# Antibody substitutions against a Spirochaetales nucleotidyltransferase domain-containing protein

Target sequence: MNEAEEIKKKLSEYFSQNEKIDTVLLFGSFSKGTFNENSDIDIAVHSQLPLDYETLSTIQTELSLLCHREIDLSDLAQAEGIFLYQIMTTGVKIKIKPTVFVKYLTKALCFKEDFLPAIEYIRREKIRRFVNG

Starting heavy (HC) and light (LC) variable domains, each numbered sequentially: VH: EVQLVQSGAEVKKPGSSVKVSCKASGGSINDYAISWVRQAPGQGLEWMGVISLYLDTTDYAQKFQGRVTITADESTSTAYMELSSLRSEDTAVYYCARSLSPFKRFSPLYWGQGTLVTVSS VL: NFMLTQPHSVSESPGKTVTISCTRSSGLIEIYSVQWYQQRPGSAPTTVIYRDDKRASGVPDRFSGSIDSSSNSASLTISGLKTEDEADYYCQSGNIVTKIIVFGGGTKLTVL

Co-folded model of the target and the binder:
Amino acid sequence: MNEAEEIKKKLSEYFSQNEKIDTVLLFGSFSKGTFNENSDIDIAVHSQLPLDYETLSTIQTELSLLCHREIDLSDLAQAEGIFLYQIMTTGVKIKIKPTVFVKYLTKALCFKEDFLPAIEYIRREKIRRFVNG
Amino acid sequence: EVQLVQSGAEVKKPGSSVKVSCKASGGSINDYAISWVRQAPGQGLEWMGVISLYLDTTDYAQKFQGRVTITADESTSTAYMELSSLRSEDTAVYYCARSLSPFKRFSPLYWGQGTLVTVSS
Amino acid sequence: NFMLTQPHSVSESPGKTVTISCTRSSGLIEIYSVQWYQQRPGSAPTTVIYRDDKRASGVPDRFSGSIDSSSNSASLTISGLKTEDEADYYCQSGNIVTKIIVFGGGTKLTVL
Repeated sequence: MNEAEEIKKKLSEYFSQNEKIDTVLLFGSFSKGTFNENSDIDIAVHSQLPLDYETLSTIQTELSLLCHREIDLSDLAQAEGIFLYQIMTTGVKIKIKPTVFVKYLTKALCFKEDFLPAIEYIRREKIRRFVNG
Repeated sequence: EVQLVQSGAEVKKPGSSVKVSCKASGGSINDYAISWVRQAPGQGLEWMGVISLYLDTTDYAQKFQGRVTITADESTSTAYMELSSLRSEDTAVYYCARSLSPFKRFSPLYWGQGTLVTVSS
Repeated sequence: NFMLTQPHSVSESPGKTVTISCTRSSGLIEIYSVQWYQQRPGSAPTTVIYRDDKRASGVPDRFSGSIDSSSNSASLTISGLKTEDEADYYCQSGNIVTKIIVFGGGTKLTVL
């Protein structure tokens, strides 16, 4: 079993005991296929009840011990824009509540349709100004 | 419906070993994690260890590390707990208990009937 | 590691409601699932509540489980007490990172 599969099994087991967290996605280097022995593990989590700092900090510390890696834990309910879009369209599914997944995927896709062209226009304008100015 | 059926009562001398079996009837032991828990007369429940064949893991409570060996045989759908160097304080009812899935190995749910082990000289 | 602390005994009259507490000494109780077991004399334990608040098959709806994050405790509540509810009750939780299963000390419920 390769390291990526082993990490997925550890995360699945860890979150199977947590009744508060209903949705867990891996993103970043893990979801892009660039994961290696030095990579951090980027994890997005969701709960119906607000996740306070103490809870997120505790989970992050325990996952770091379990996986022997730096863990970046993000609250899915606080994710927006490009960040949310990348999580929802590329994230590796560890634990899924379908109604939650659809809700945040819909939010991410609406961002793409409404704002991504404007963001790309601004980026192109910054490049053009740098070259001409 | 999967039932856990344990081996019969045993009487042992101090210094010997005991091996208790726990057969998953009506299903595969690979679908669960199996915990071993004991209860001395008049006392509460004491966890000894857990095995998950699917995850290829075996974990022991620190108190029993070095004296307990937990194994399982998928072909017979049977888990085993062996306790060595028996003492009189090891007299207890020994239970096996299964989880809902191999991933929930720290959440036992369904219990076997228990096996009385008496250690006396 | 951690402990789960239960009262040694509770008693209440038939038809009334009792609540048995289970306080976790360290770590946040809401992160790890809590189970509740009933054990009658001479019998194996049977599960009444699993995953904090879910009733096992065949358990009457007068049994309920809950979590209180502020007191770092779980509770088993039995309403409409019947004499057949007289038993020992154990809570259980764990920690998958430290690889431990912990039982509470048990609570003897007497129905008078």

All structures and binding effects here, however plausible, are computed predictions rather than measurements.

## HC F103Y / LC I96Y

What do two new tyrosines do?

Prediction: Modelled affinity is much lower than for the starting design, which remains the reference. There, HC F103 packs against target S12 and E13, and LC I96 against target E13 and Y14. The mutant cannot be placed reliably, and neither substitution can be singled out.

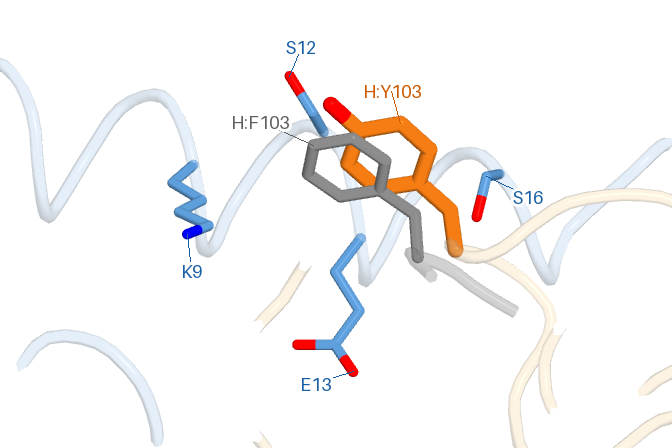
HC F103Y near target S12, E13 and S16, with the old side chain gray, the new one orange and target residues blue. Only one of the repeated predictions is pictured each time, with dashes for its possible hydrogen bonds; the text follows the consensus of the predictions, so the two can differ.

## HC S107H / LC R51K

How does histidine for serine fare alongside lysine for arginine?

Prediction: Computed affinity is far lower. In the reference, HC S107 grazes target Q17, while LC R51 forms a salt bridge with target E19. Lysine keeps the charge with less reach, and histidine adds bulk, but the mutant's uncertain placement leaves the cause open.

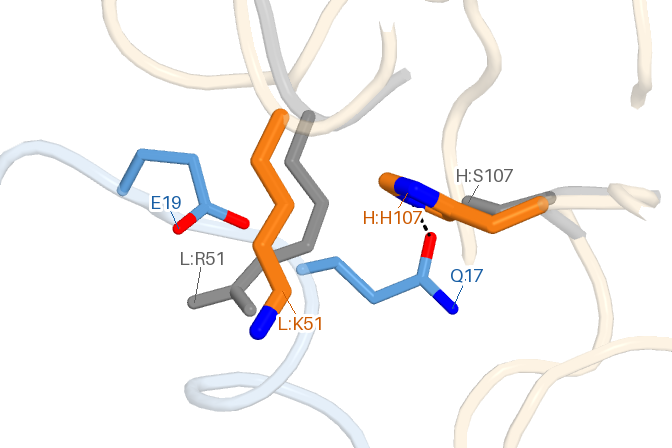
HC S107H / LC R51K with target Q17 and E19.

## HC Y54W/F103S

What if one ring grows and another is removed?

Prediction: The pair sharply lowers expected affinity. HC Y54 only brushes target K9, whereas HC F103 rests against target S12 and E13. Losing that ring may cost packing, though no dependable mutant structure confirms it.

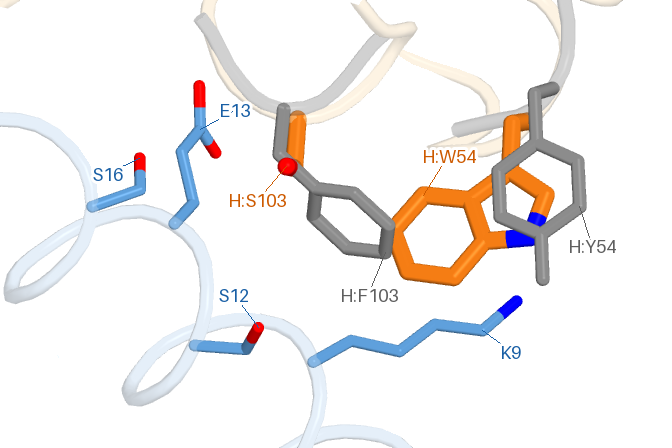
HC Y54W/F103S beside target K9, S12, E13 and S16.

## HC R105S / LC Y32Q

What happens when the partners of two target glutamates change?

Prediction: Much lower modelled affinity results. The reference has a salt bridge from HC R105 to target E13 and a hydrogen bond from LC Y32 to target E62. Serine lacks the charge and glutamine the ring; their contacts are unresolved.

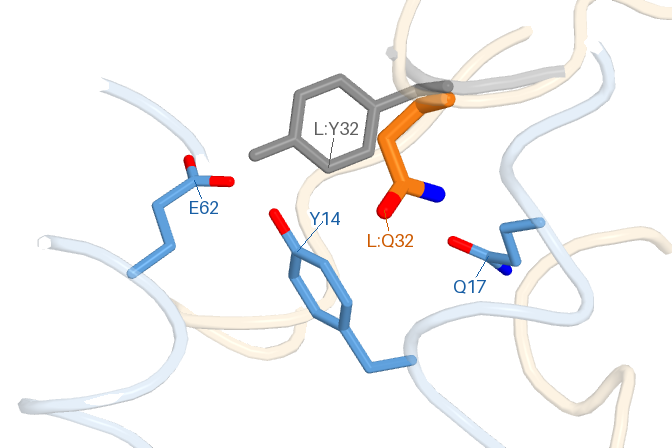
LC Y32Q overlaid on the reference pose, with target Y14, Q17 and E62.

## LC Y32N

Can a small amide stand in for tyrosine?

Prediction: Affinity is predicted to be far lower. LC Y32 both packs against target E62 and hydrogen-bonds to it. Asparagine can donate a hydrogen bond but may be too short here, although its position is uncertain.

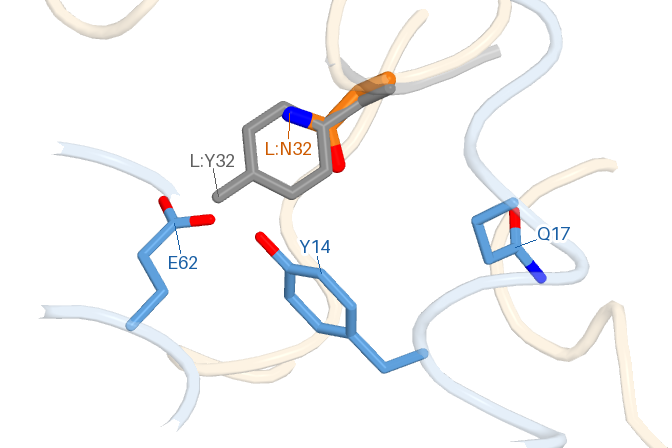
LC Y32N near target Y14, Q17 and E62.

## LC Y32F

What if only the hydroxyl goes?

Prediction: Computed affinity is again much lower. Phenylalanine keeps the ring but cannot make tyrosine's hydrogen bond to target E62. No reliable pose emerges, but together with LC Y32N, this suggests that the site needs a donor held at tyrosine's reach.

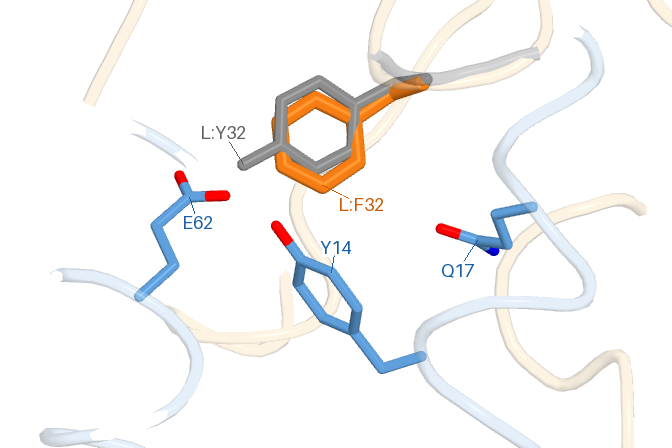
LC Y32F superimposed on the reference pose beside target Y14, Q17 and E62.

## LC D52N/I96L

How do two substitutions that preserve size fare?

Prediction: The mutant has lower expected affinity. In the reference, LC D52 lies against target E19, and LC I96 against target E13 and Y14. One substitution removes a charge and the other moves a branch; without a trustworthy pose, contacts cannot explain the loss.

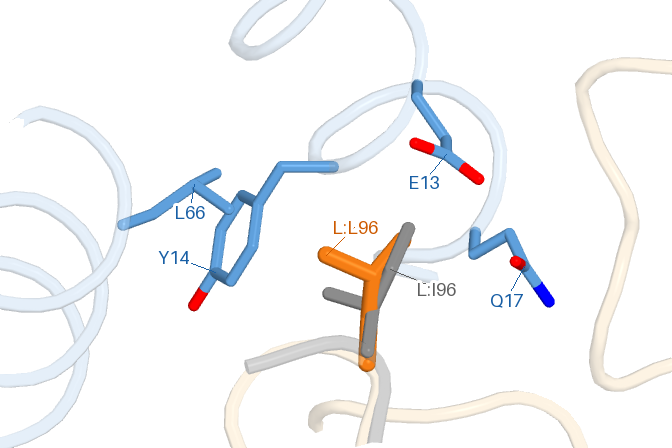
LC I96L among target E13, Y14, Q17 and L66.

## HC F106Y / LC I31Y

What does tyrosine bring to two nonpolar positions?

Prediction: Modelled affinity comes out far lower. HC F106 skims target E13 and Q17, while LC I31 nestles against target T58 and I59. A large ring might crowd the latter patch, but the substitutions are not separated and the new contacts are unknown.

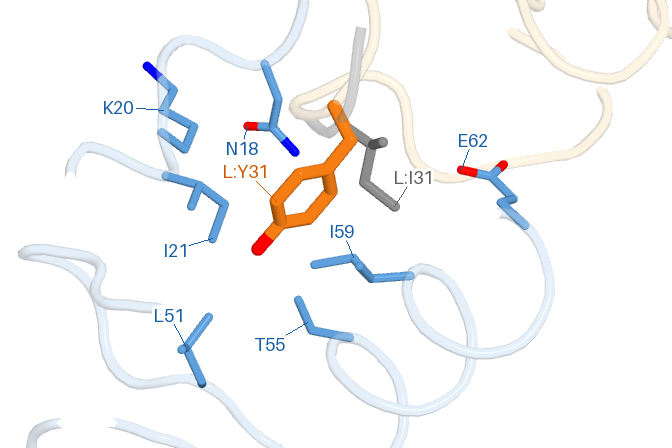
LC I31Y near target T55, I59 and E62.

## LC D52E/V97T

What follows from a longer acid and an added hydroxyl?

Prediction: Together they greatly lower computed affinity, and the starting design stays the reference. LC D52 contacts target E19, and LC V97 packs against target Y14 and E62. Threonine may be too polar for that packing, a tentative reading given the accompanying substitution and an unsettled pose.

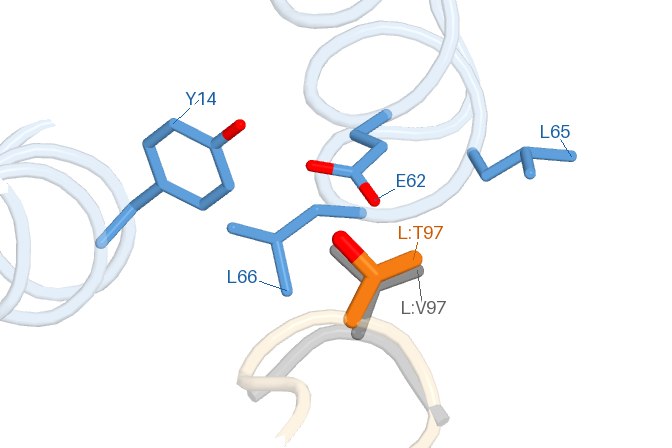
LC V97T laid onto the reference pose, with target Y14, E62, L65 and L66.

## HC K104E

What does reversing a charge in CDR-H3 do?

Prediction: Modelled affinity is higher, and this mutant becomes the reference. HC K104 packs against target S16 and hydrogen-bonds to its backbone; glutamate hardly reaches it. Elsewhere, salt bridges form from LC D52 to target K20 and from LC K54 to target E19, while target E19 loses its bridge to LC R51 and its packing with LC D52. The local contacts do not explain the gain, which may reflect this rearrangement of charge pairs.

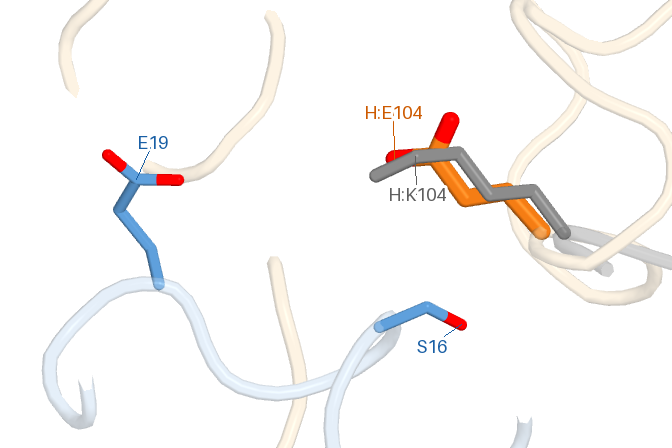
HC K104E with target S16 and E19.

## HC L55F/F103Y

How does a new ring fare together with a new hydroxyl?

Prediction: Expected affinity is higher, so both substitutions join HC K104E in the reference. HC F55 keeps leucine's contact with target K9 and also reaches target E13. HC Y103 still packs against target S12 and E13, though its backbone hydrogen bond to target S16 disappears. Broader packing along the target's lysine and glutamate side chains may help, but neither substitution is tested alone.

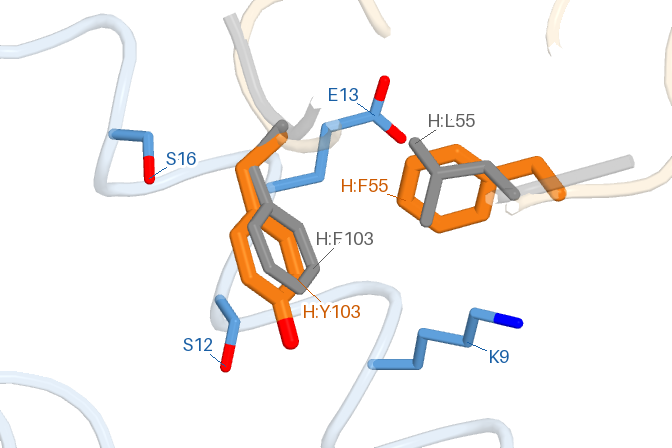
HC L55F/F103Y against target K9, S12, E13 and S16.

## LC L28W

What happens with a bulkier residue in CDR-L1?

Prediction: Computed affinity is much lower. LC L28 touches target E54, T55 and T58. Tryptophan gains a hydrogen bond to target T58 but loses the packing with target T55, suggesting that fit matters more here than an extra polar contact.

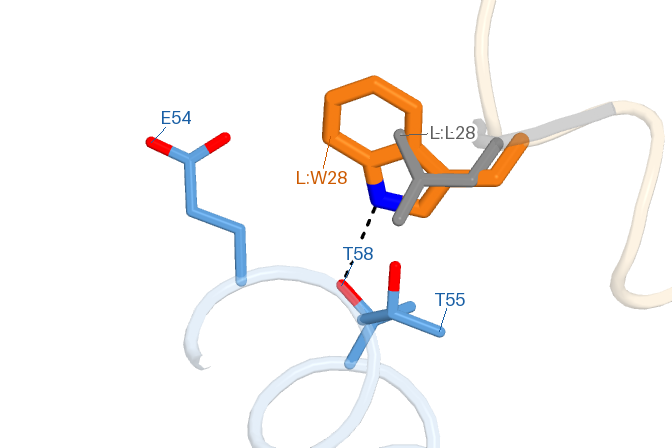
LC L28W beside target E54, T55 and T58.

## HC Y103S/R105L

What if two CDR-H3 side chains shrink?

Prediction: Modelled affinity is lower than the reference's. HC S103 makes a backbone hydrogen bond to target S16 but gives up the ring's packing against target S12 and E13. HC L105 loses the salt bridge, merely grazing target E13 and S16. New LC contacts with target T55 and Q17 apparently do not compensate.

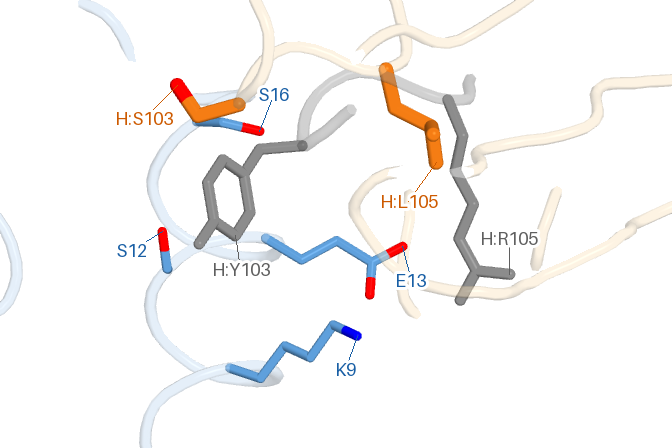
HC Y103S/R105L near target K9, S12, E13 and S16.

## LC D52Y/I96L

What does a ring in place of an acid do, paired with leucine for isoleucine?

Prediction: The combination lowers expected affinity, leaving the reference unchanged. LC Y52 still contacts target E19, while LC L96 keeps target E13 and Q17 but loses Y14. The backbone hydrogen bond between LC S33 and target Q17 also goes. These losses may outweigh new contacts from HC Y103 to target S16 and from LC V97 to target L66.

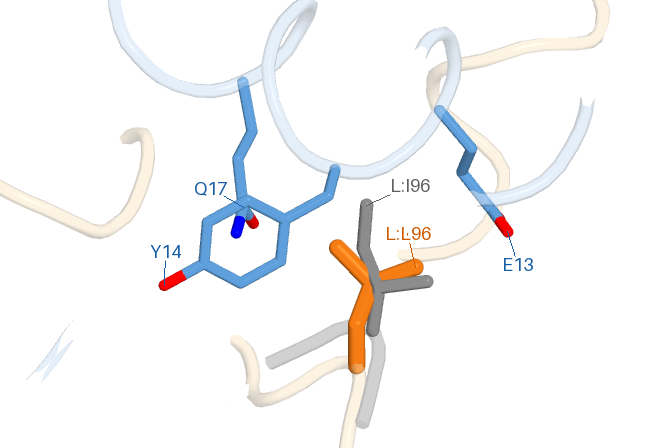
LC I96L with target E13, Y14 and Q17.

## HC L55F/F103Y/K104E

The best design overall carries these three substitutions: VH: EVQLVQSGAEVKKPGSSVKVSCKASGGSINDYAISWVRQAPGQGLEWMGVISLYFDTTDYAQKFQGRVTITADESTSTAYMELSSLRSEDTAVYYCARSLSPYERFSPLYWGQGTLVTVSS VL: NFMLTQPHSVSESPGKTVTISCTRSSGLIEIYSVQWYQQRPGSAPTTVIYRDDKRASGVPDRFSGSIDSSSNSASLTISGLKTEDEADYYCQSGNIVTKIIVFGGGTKLTVL

Its predicted affinity is much higher than the starting design's, and its interface is modelled with moderate confidence.

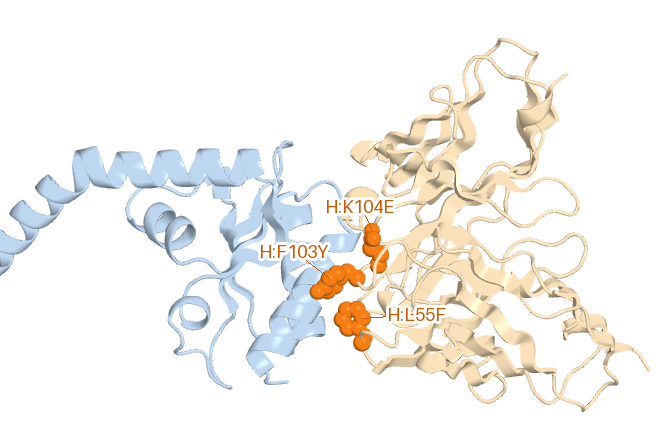
The whole final complex, with the target pale blue, the binder pale orange and HC L55F/F103Y/K104E as orange spheres.

Along the target helix bearing K9, S12 and E13, the predictions favor aromatic side chains at HC 55 and 103, with arginine at HC 105 pairing with target E13. They prefer glutamate to lysine at HC 104, despite its minimal contact.

On the LC, they favor tyrosine at 32, which joins LC N95 in hydrogen-bonding to target E62. Branched nonpolar residues supply packing: LC L28 and I31 around target T58, and LC I96 and V97 around target Y14. The positive charges of LC R51 and K54 meet target E19, and the LC S33 backbone pairs with that of target Q17.

The clearest substitutions to avoid are LC Y32F, Y32N and L28W, each of which sharply lowers predicted affinity alone. Serine at HC 103, loss of the HC 105 charge and replacement of LC D52 or I96 also look unfavorable, though that evidence comes only from paired substitutions.